Tuning an antibody against a DUF2845 protein

The target, a DUF2845 domain-containing protein from Atopomonas hussainii: MKAIPLSLTLLAGLLMASQAHAMRCGSKLVNEGDLAFEVLERCGEPKSRDIVGYTLSYDQRREFKIEEWIYGPKSGVYYILNFEGTRLHRIETRRKQ

The starting antibody Fv, with its heavy and light variable domains: VH: EVQLQQSGPELVKPGASVKMSCKASGYDISKGRLHWVKQKPGQGLEWIGYIYALIDDIKYNEKFKGKATLTSDKSSSTAYMELSSLASEDSAVYYCARSFGTLGMGYWGQGTLVTVSA VL: NIMMTQSPSSLAVSAGEKVTMSCKSSQSLLDSISGRNYLAWYQQKPGQSPKLLIYWASNRQSGVPDRFTGSGSGTDFTLTISSVQAEDLAVYYCHQDGSGYTFGGGTKLEIK

The predicted pose of the binder on its target:
Amino acid sequence: MKAIPLSLTLLAGLLMASQAHAMRCGSKLVNEGDLAFEVLERCGEPKSRDIVGYTLSYDQRREFKIEEWIYGPKSGVYYILNFEGTRLHRIETRRKQ
Amino acid sequence: EVQLQQSGPELVKPGASVKMSCKASGYDISKGRLHWVKQKPGQGLEWIGYIYALIDDIKYNEKFKGKATLTSDKSSSTAYMELSSLASEDSAVYYCARSFGTLGMGYWGQGTLVTVSA
Amino acid sequence: NIMMTQSPSSLAVSAGEKVTMSCKSSQSLLDSISGRNYLAWYQQKPGQSPKLLIYWASNRQSGVPDRFTGSGSGTDFTLTISSVQAEDLAVYYCHQDGSGYTFGGGTKLEIK
């Protein structure tokens, strides 16, 4: 039991840290850095998605879409996902009042 | 083409309230953050708050809590700000502006002038 | 709460000159996960609404001339106009939206 409590504490700590920058969809997690198609596979269609702007690649040769996707509410929390091209760059959370 | 059209100027007495509007065309007003910004004559910009209606999220600058009330109505595509207990320091131009994420406020209304006169 | 300080408060230059203005934040605006600085620059011409010029410190908004350049990271940011034109007469505001929403005090640009 003592070894299990330590392992559970480390696991819980990792899950808590992941949840600060992650969204759970069933048993799967979505993390910053993930690809848009992976998010769709794991979480399905968002409540809302929009193209909100455009930016250039680092070499300034390609134009990338900037998208905002909304998931939730999930246990009283909305998730705002910001994509740059096909990559998830930021997850914000807002607790439903 | 996204446009934000604000209601006309208001001349009001101290102690009264005023409700101004910001009508959106070309997009769903409930999506993204719809901000309100104050500018006193000859002075800088001051953030009041936002409403993100799709996710029921309203946030106020602490300075404006109790002064400003933000609402929106999707069916008329209109956001509102009500200012209560007006005083001379509330005389300003009030802008509505739309943002997504941290991309800044890309769309602005033309402003509503509020003049509080005894 | 993040404080935003702009300098100078005003300046005057001749058309064709290079202009540089500064914006400093009381806290870093760099998000280590996204790698973005959550700083924007706005232009407000006399009698007009503010107009977004630059977001994420260095990304030009659509339709903004390439003579406008944003640079900097962390707490120190710069807006540069490489060859000022008469139509650039305005007050320029920086703004952070990484933690709350805060405008700087503005820099007034006049053309001699």

The site lies mostly on the target's strands, where hydrophobic Val52, Ile66 and Ile80 mix with acidic Asp50, Glu68 and Glu84 and basic Arg90 and Arg94. Loop residues such as His21 and Glu32 also take part. All structures and outcomes here come from computation rather than experiment.

Antibody residues are labelled heavy or light and numbered sequentially along each chain; unlabelled residues are the target's. Each round is compared with the parent, the best design so far.

1. Serine goes in place of heavy Gly32 (CDR-H1) and valine in place of heavy Gly101 (CDR-H3), and the modelled interface deteriorates. Both glycines graze Glu68, and the second also brushes Asn82. The variant cannot be placed reliably on the target, so crowding by the added side chains is only a guess.

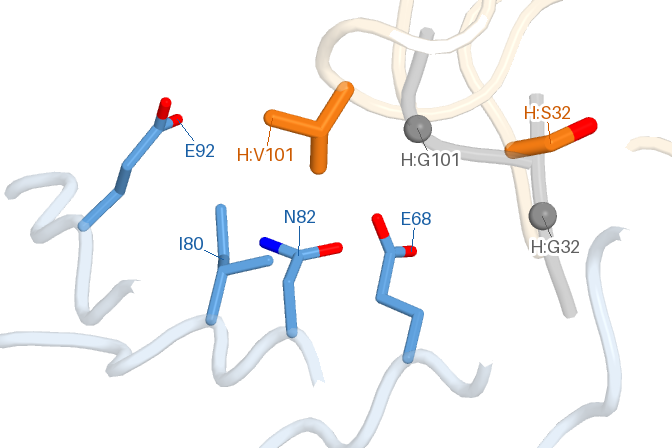
Valine in place of heavy Gly101 and serine in place of heavy Gly32, with Glu68, Ile80, Asn82 and Glu92; old side chains are gray, new ones orange and target residues blue. Only one of the repeated predictions is pictured each time, with dashes for its possible hydrogen bonds; the description keeps to bonds found in a majority of the models.

2. With tyrosine in place of heavy Phe100 and glutamate in place of heavy Leu103, both in CDR-H3, the modelled interface deteriorates. The original pair covers Val52, with the phenylalanine also against Glu68 and the leucine against Ile66. No trustworthy pose emerges, but burying a charge on this hydrophobic patch would plausibly be costly.

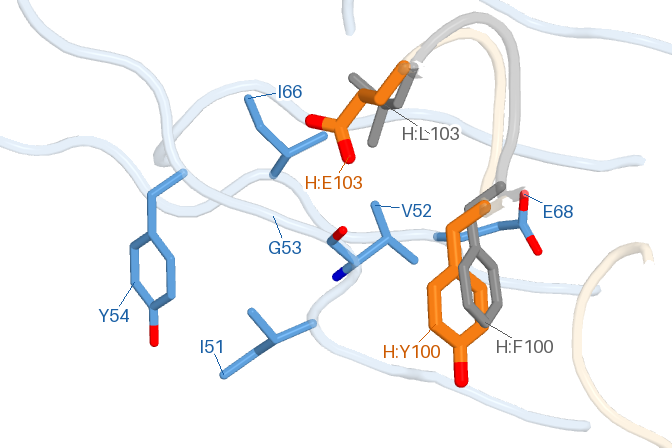
Glutamate in place of heavy Leu103 and tyrosine in place of heavy Phe100, with Val52, Ile66 and Glu68.

3. This round puts proline in place of heavy Tyr52 (CDR-H2), serine in place of heavy Leu103 and arginine in place of light Gly98 (CDR-L3). The modelled interface deteriorates, and the pose is uncertain. Proline cannot reproduce the tyrosine's hydrogen bond to Glu68, serine offers little hydrophobic cover, and the arginine could meet a like charge in Arg90. Any of these might contribute.

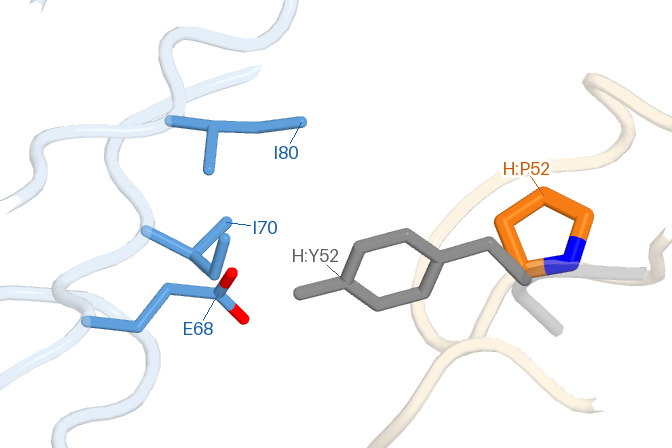
Proline in place of heavy Tyr52, laid onto the parent's pose, with Glu68, Ile70 and Ile80.

4. Arginine in place of heavy Leu103, with leucine in place of both light Ile33 and light Arg36 (CDR-L1), makes the modelled interface deteriorate. In the parent, light Ile33 rests against His21 and Glu32, and light Arg36 pairs with Glu84. There is no dependable pose, but the mutations remove that salt bridge and put a charge where leucine covers Val52 and Ile66.

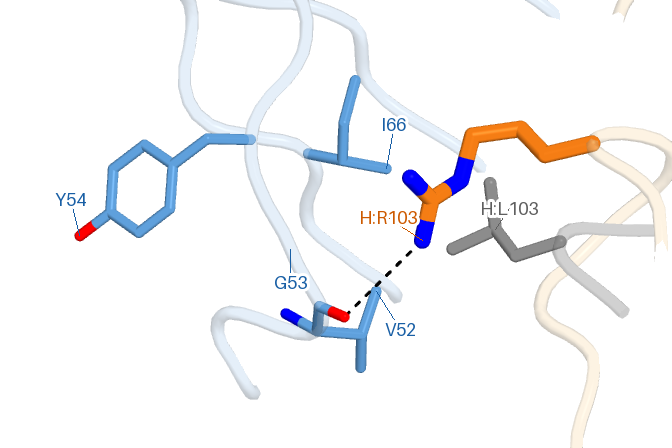
Arginine in place of heavy Leu103, with Val52, Tyr54 and Ile66.

5. Next come glutamine in place of heavy Arg33 (CDR-H1) and arginine in place of heavy Tyr52. The modelled interface improves. The glutamine makes no lasting contact, giving up a salt bridge to Glu92 but also removing a positive charge near Arg94. The new arginine trades the tyrosine's hydrogen bond and Ile80 contact for a salt bridge to Glu68, and light Asp31 now pairs with Arg90. Better charge placement is a likely explanation, and both mutations enter the parent.

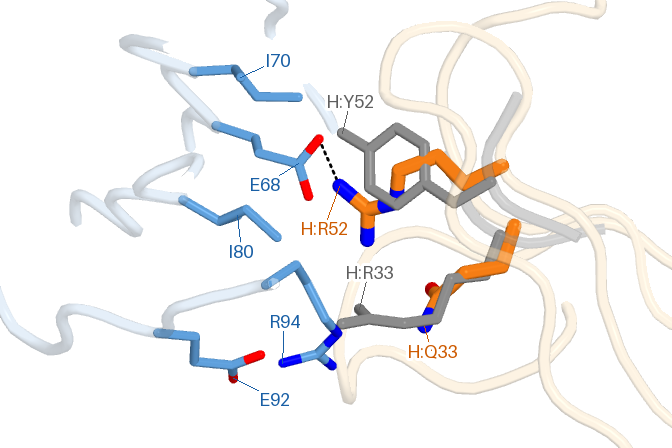
Arginine in place of heavy Tyr52 and glutamine in place of heavy Arg33, with Glu68, Glu92 and Arg94.

6. Glutamine in place of heavy Arg52, leucine in place of heavy Ile55 (CDR-H2) and tyrosine in place of heavy Phe100 go in together, and the modelled interface deteriorates. The Glu68 salt bridge disappears. The leucine keeps Tyr78 but exchanges Ile80 and Arg94 for Ile70. These losses seem to outweigh the tyrosine's added contact with Asp50.

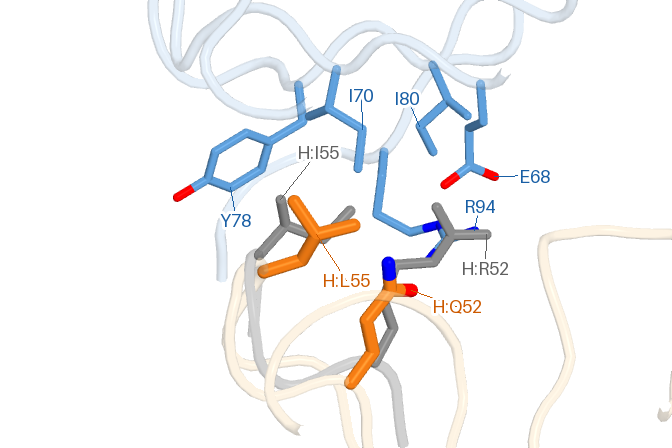
Leucine in place of heavy Ile55 and glutamine in place of heavy Arg52, with Glu68, Ile70, Tyr78 and Arg94.

7. Given aspartate in place of heavy Tyr50 (CDR-H2), asparagine in place of heavy Thr102 (CDR-H3) and asparagine in place of light Ser34 (CDR-L1), the modelled interface deteriorates. Each mutation gains a bond: a salt bridge to Arg94, a hydrogen bond to Arg90 and one to the His89 backbone, respectively. However, light Asp31 loses Arg90 and sits near the like-charged Glu32, while heavy Leu103 leaves Val52. The new bonds apparently cost too much elsewhere.

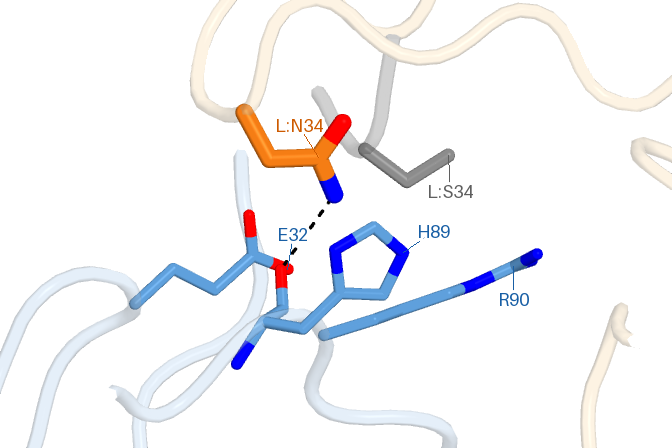
Asparagine in place of light Ser34, with Glu32, His89 and Arg90.

8. Tyrosine in place of heavy Phe100 is paired with leucine in place of light Tyr55, a framework residue. The modelled interface deteriorates. The new ring keeps Val52 but loses Glu68, and leucine has no hydroxyl to sustain the hydrogen bond to the Tyr54 backbone. Either loss could matter.

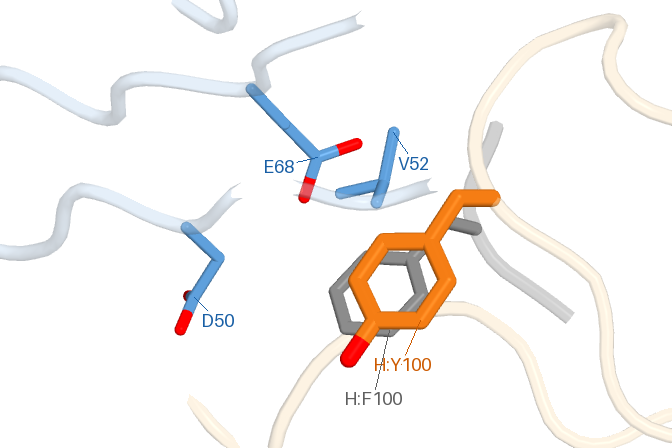
Tyrosine in place of heavy Phe100, with Asp50, Val52 and Glu68.

9. Tryptophan in place of heavy Phe100 and lysine in place of light Arg36 leave the modelled interface about the same. The larger ring adds Asp50 to its contacts, and lysine preserves the Glu84 salt bridge. Meanwhile light Ile33 slips off Arg90 and light Trp56 off Glu84, so gains and losses may cancel. The parent stays.

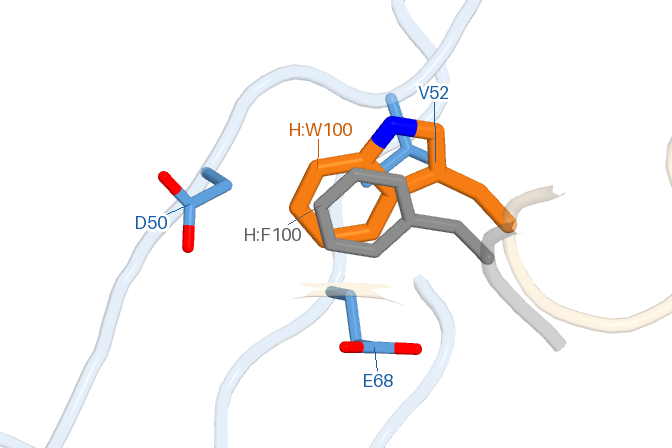
Tryptophan in place of heavy Phe100, with Asp50, Val52 and Glu68.

10. With methionine in place of heavy Ile55, glutamine in place of heavy Asp57 (CDR-H2) and asparagine in place of light Ser34, the modelled interface deteriorates sharply. In the parent, the isoleucine and aspartate both lean on Arg94, and the serine on Arg90. Neutral glutamine cannot keep the aspartate's salt bridge, a possible cause, though the pose is too uncertain to tell.

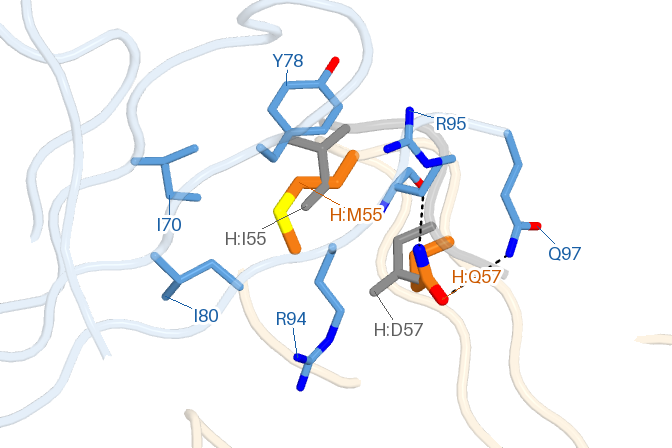
Methionine in place of heavy Ile55 and glutamine in place of heavy Asp57, with Tyr78, Ile80 and Arg94.

11. Glutamate in place of heavy Asp57 accompanies tryptophan in place of heavy Phe100, and the modelled interface improves. The longer acid keeps its packing and salt bridge with Arg94, while the ring spans Asp50, Val52 and Glu68. Broader coverage may help, but tryptophan brings no net gain with a different partner in round 9, so the credit belongs to the pair. Both are carried forward.

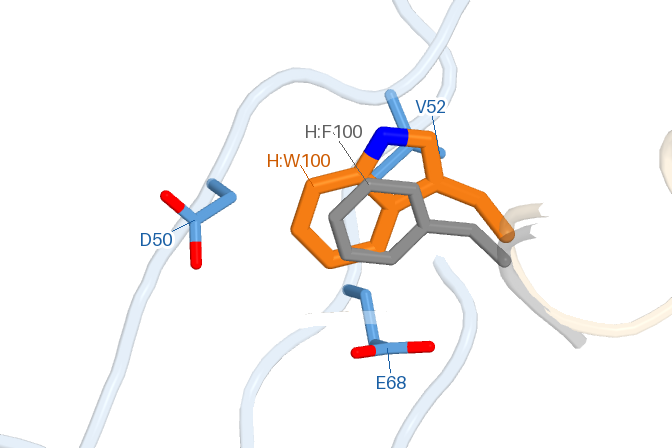
Tryptophan in place of heavy Phe100, with Asp50, Val52 and Glu68.

12. Alanine goes in place of heavy Trp100 and tyrosine in place of light Asp31 (CDR-L1). The modelled interface deteriorates. Alanine reaches only Val52, abandoning Asp50 and Glu68. The tyrosine gives up the Arg90 salt bridge but still lies against that residue and hydrogen-bonds to His21 and Glu32, which may not make up for the missing tryptophan.

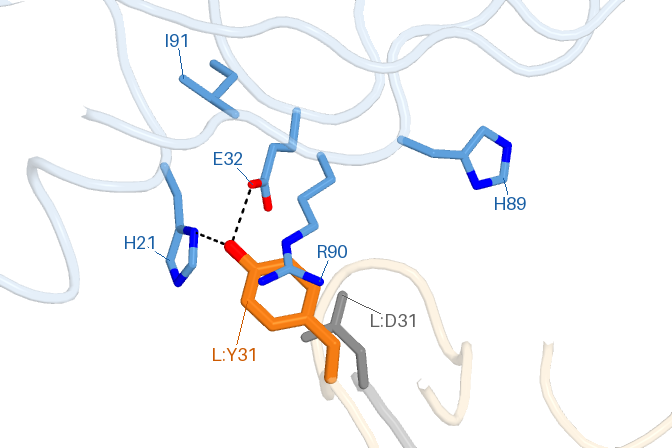
Tyrosine in place of light Asp31, with His21, Glu32 and Arg90.

13. When alanine in place of heavy Trp100 is combined with asparagine in place of light Ser34, the modelled interface deteriorates markedly. Alanine again holds only Val52, and the asparagine merely skims Arg90. Heavy Lys31 also loses its salt bridge to Asp50, which heavy Arg98 takes up. Thinner packing on both chains probably contributes.

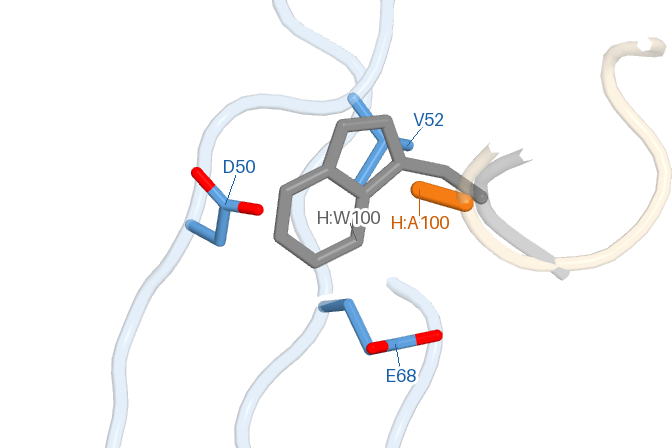
Alanine in place of heavy Trp100, with Asp50, Val52 and Glu68.

14. On the light chain, tyrosine goes in place of Asp31, serine in place of Ile33 and glutamine in place of Gly98. The modelled interface improves. The tyrosine trades the Arg90 salt bridge for hydrogen bonds to His21 and Glu32, nestling against all three. Serine covers less than isoleucine but hydrogen-bonds to Glu32. Where glycine has no stable contact, glutamine bonds to Arg90 through both backbone and side chain. This network appears to suit the polar patch, and all three mutations join the parent.

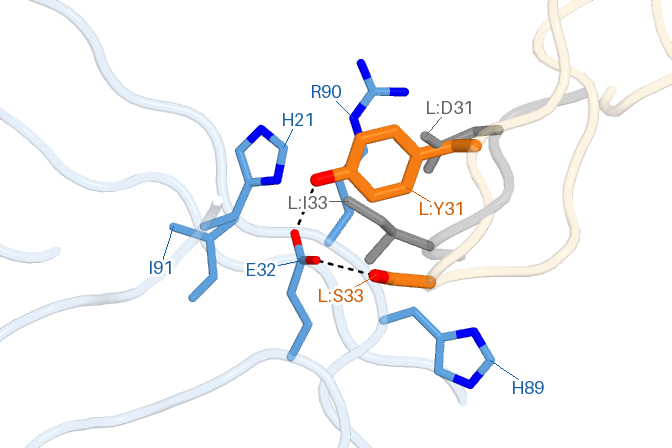
Tyrosine in place of light Asp31 and serine in place of light Ile33, with His21, Glu32 and Arg90.

15. With histidine in place of heavy Lys31 (CDR-H1) and tyrosine in place of heavy Trp100, the modelled interface deteriorates. Histidine, usually uncharged, turns the Asp50 salt bridge into a hydrogen bond. The tyrosine keeps Asp50 and Val52 and reaches Glu68, which this parent's tryptophan no longer does. The lost charge is a reasonable suspect, though the smaller ring may also count.

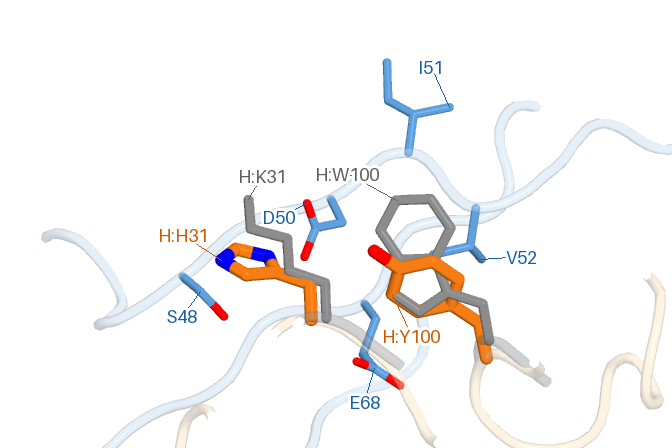
Tyrosine in place of heavy Trp100 and histidine in place of heavy Lys31, with Asp50, Val52 and Glu68.

16. Valine in place of heavy Ile55, alanine in place of light Tyr31 and tryptophan in place of light Tyr55 make the modelled interface deteriorate steeply. Valine adds contacts with Ile70 and Ile80, and tryptophan settles against Tyr54, Thr55 and Ile66. But alanine loses the bonds to His21 and Glu32, light Ser33 releases Glu32, and light Ser34 loses its bond to His89. Extra packing elsewhere seems a poor substitute for that network.

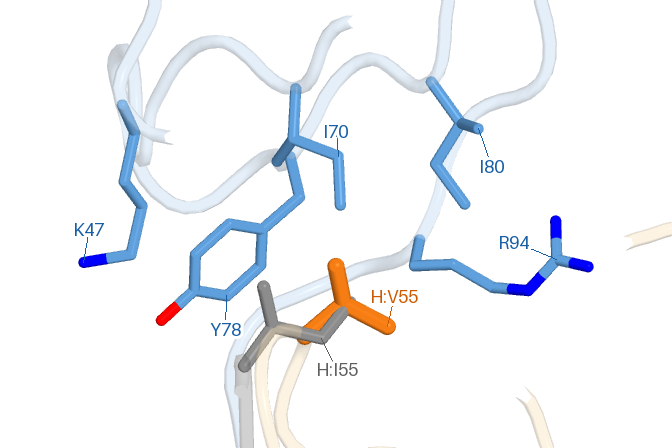
Valine in place of heavy Ile55, with Ile70, Tyr78, Ile80 and Arg94.

The best design comes from round 14 and is predicted to be far better than the start, with a confidently modelled interface. It carries heavy Gln33, Arg52, Glu57 and Trp100, and light Tyr31, Ser33 and Gln98.

Its sequences: VH: EVQLQQSGPELVKPGASVKMSCKASGYDISKGQLHWVKQKPGQGLEWIGYIRALIDEIKYNEKFKGKATLTSDKSSSTAYMELSSLASEDSAVYYCARSWGTLGMGYWGQGTLVTVSA VL: NIMMTQSPSSLAVSAGEKVTMSCKSSQSLLYSSSGRNYLAWYQQKPGQSPKLLIYWASNRQSGVPDRFTGSGSGTDFTLTISSVQAEDLAVYYCHQDQSGYTFGGGTKLEIK

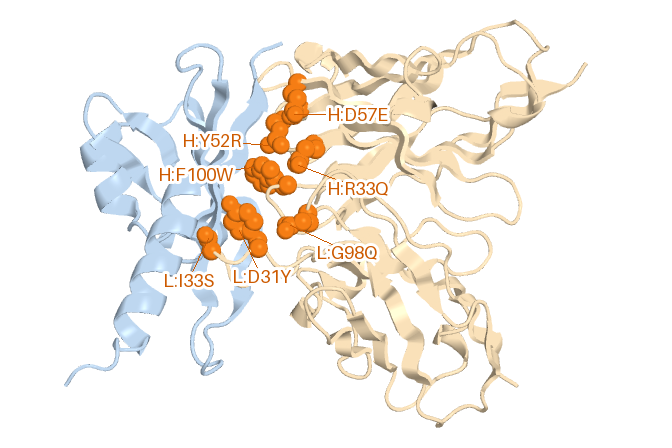
The whole final complex, with the target pale blue, the antibody pale orange and side chains that differ from the start as orange spheres.

What does this target want? The predictions favor matched charges around a hydrophobic patch: heavy Lys31 for Asp50, heavy Arg52 for Glu68, heavy Glu57 for Arg94, and arginine or perhaps lysine at light 36 for Glu84. They favor a large aromatic at heavy 100 and leucine at heavy 103 over Val52, with light Trp56 on Ile66 and heavy Ile55 against Tyr78. Around His21, Glu32 and Arg90, they favor hydrogen-bonding side chains such as light Tyr31, Ser33 and Gln98.

They argue against alanine or tyrosine at heavy 100, polar or charged residues at heavy 103, asparagine at light 34, and neutralizing the four charged positions above. Since every mutation comes with others, these preferences are inferences from combinations.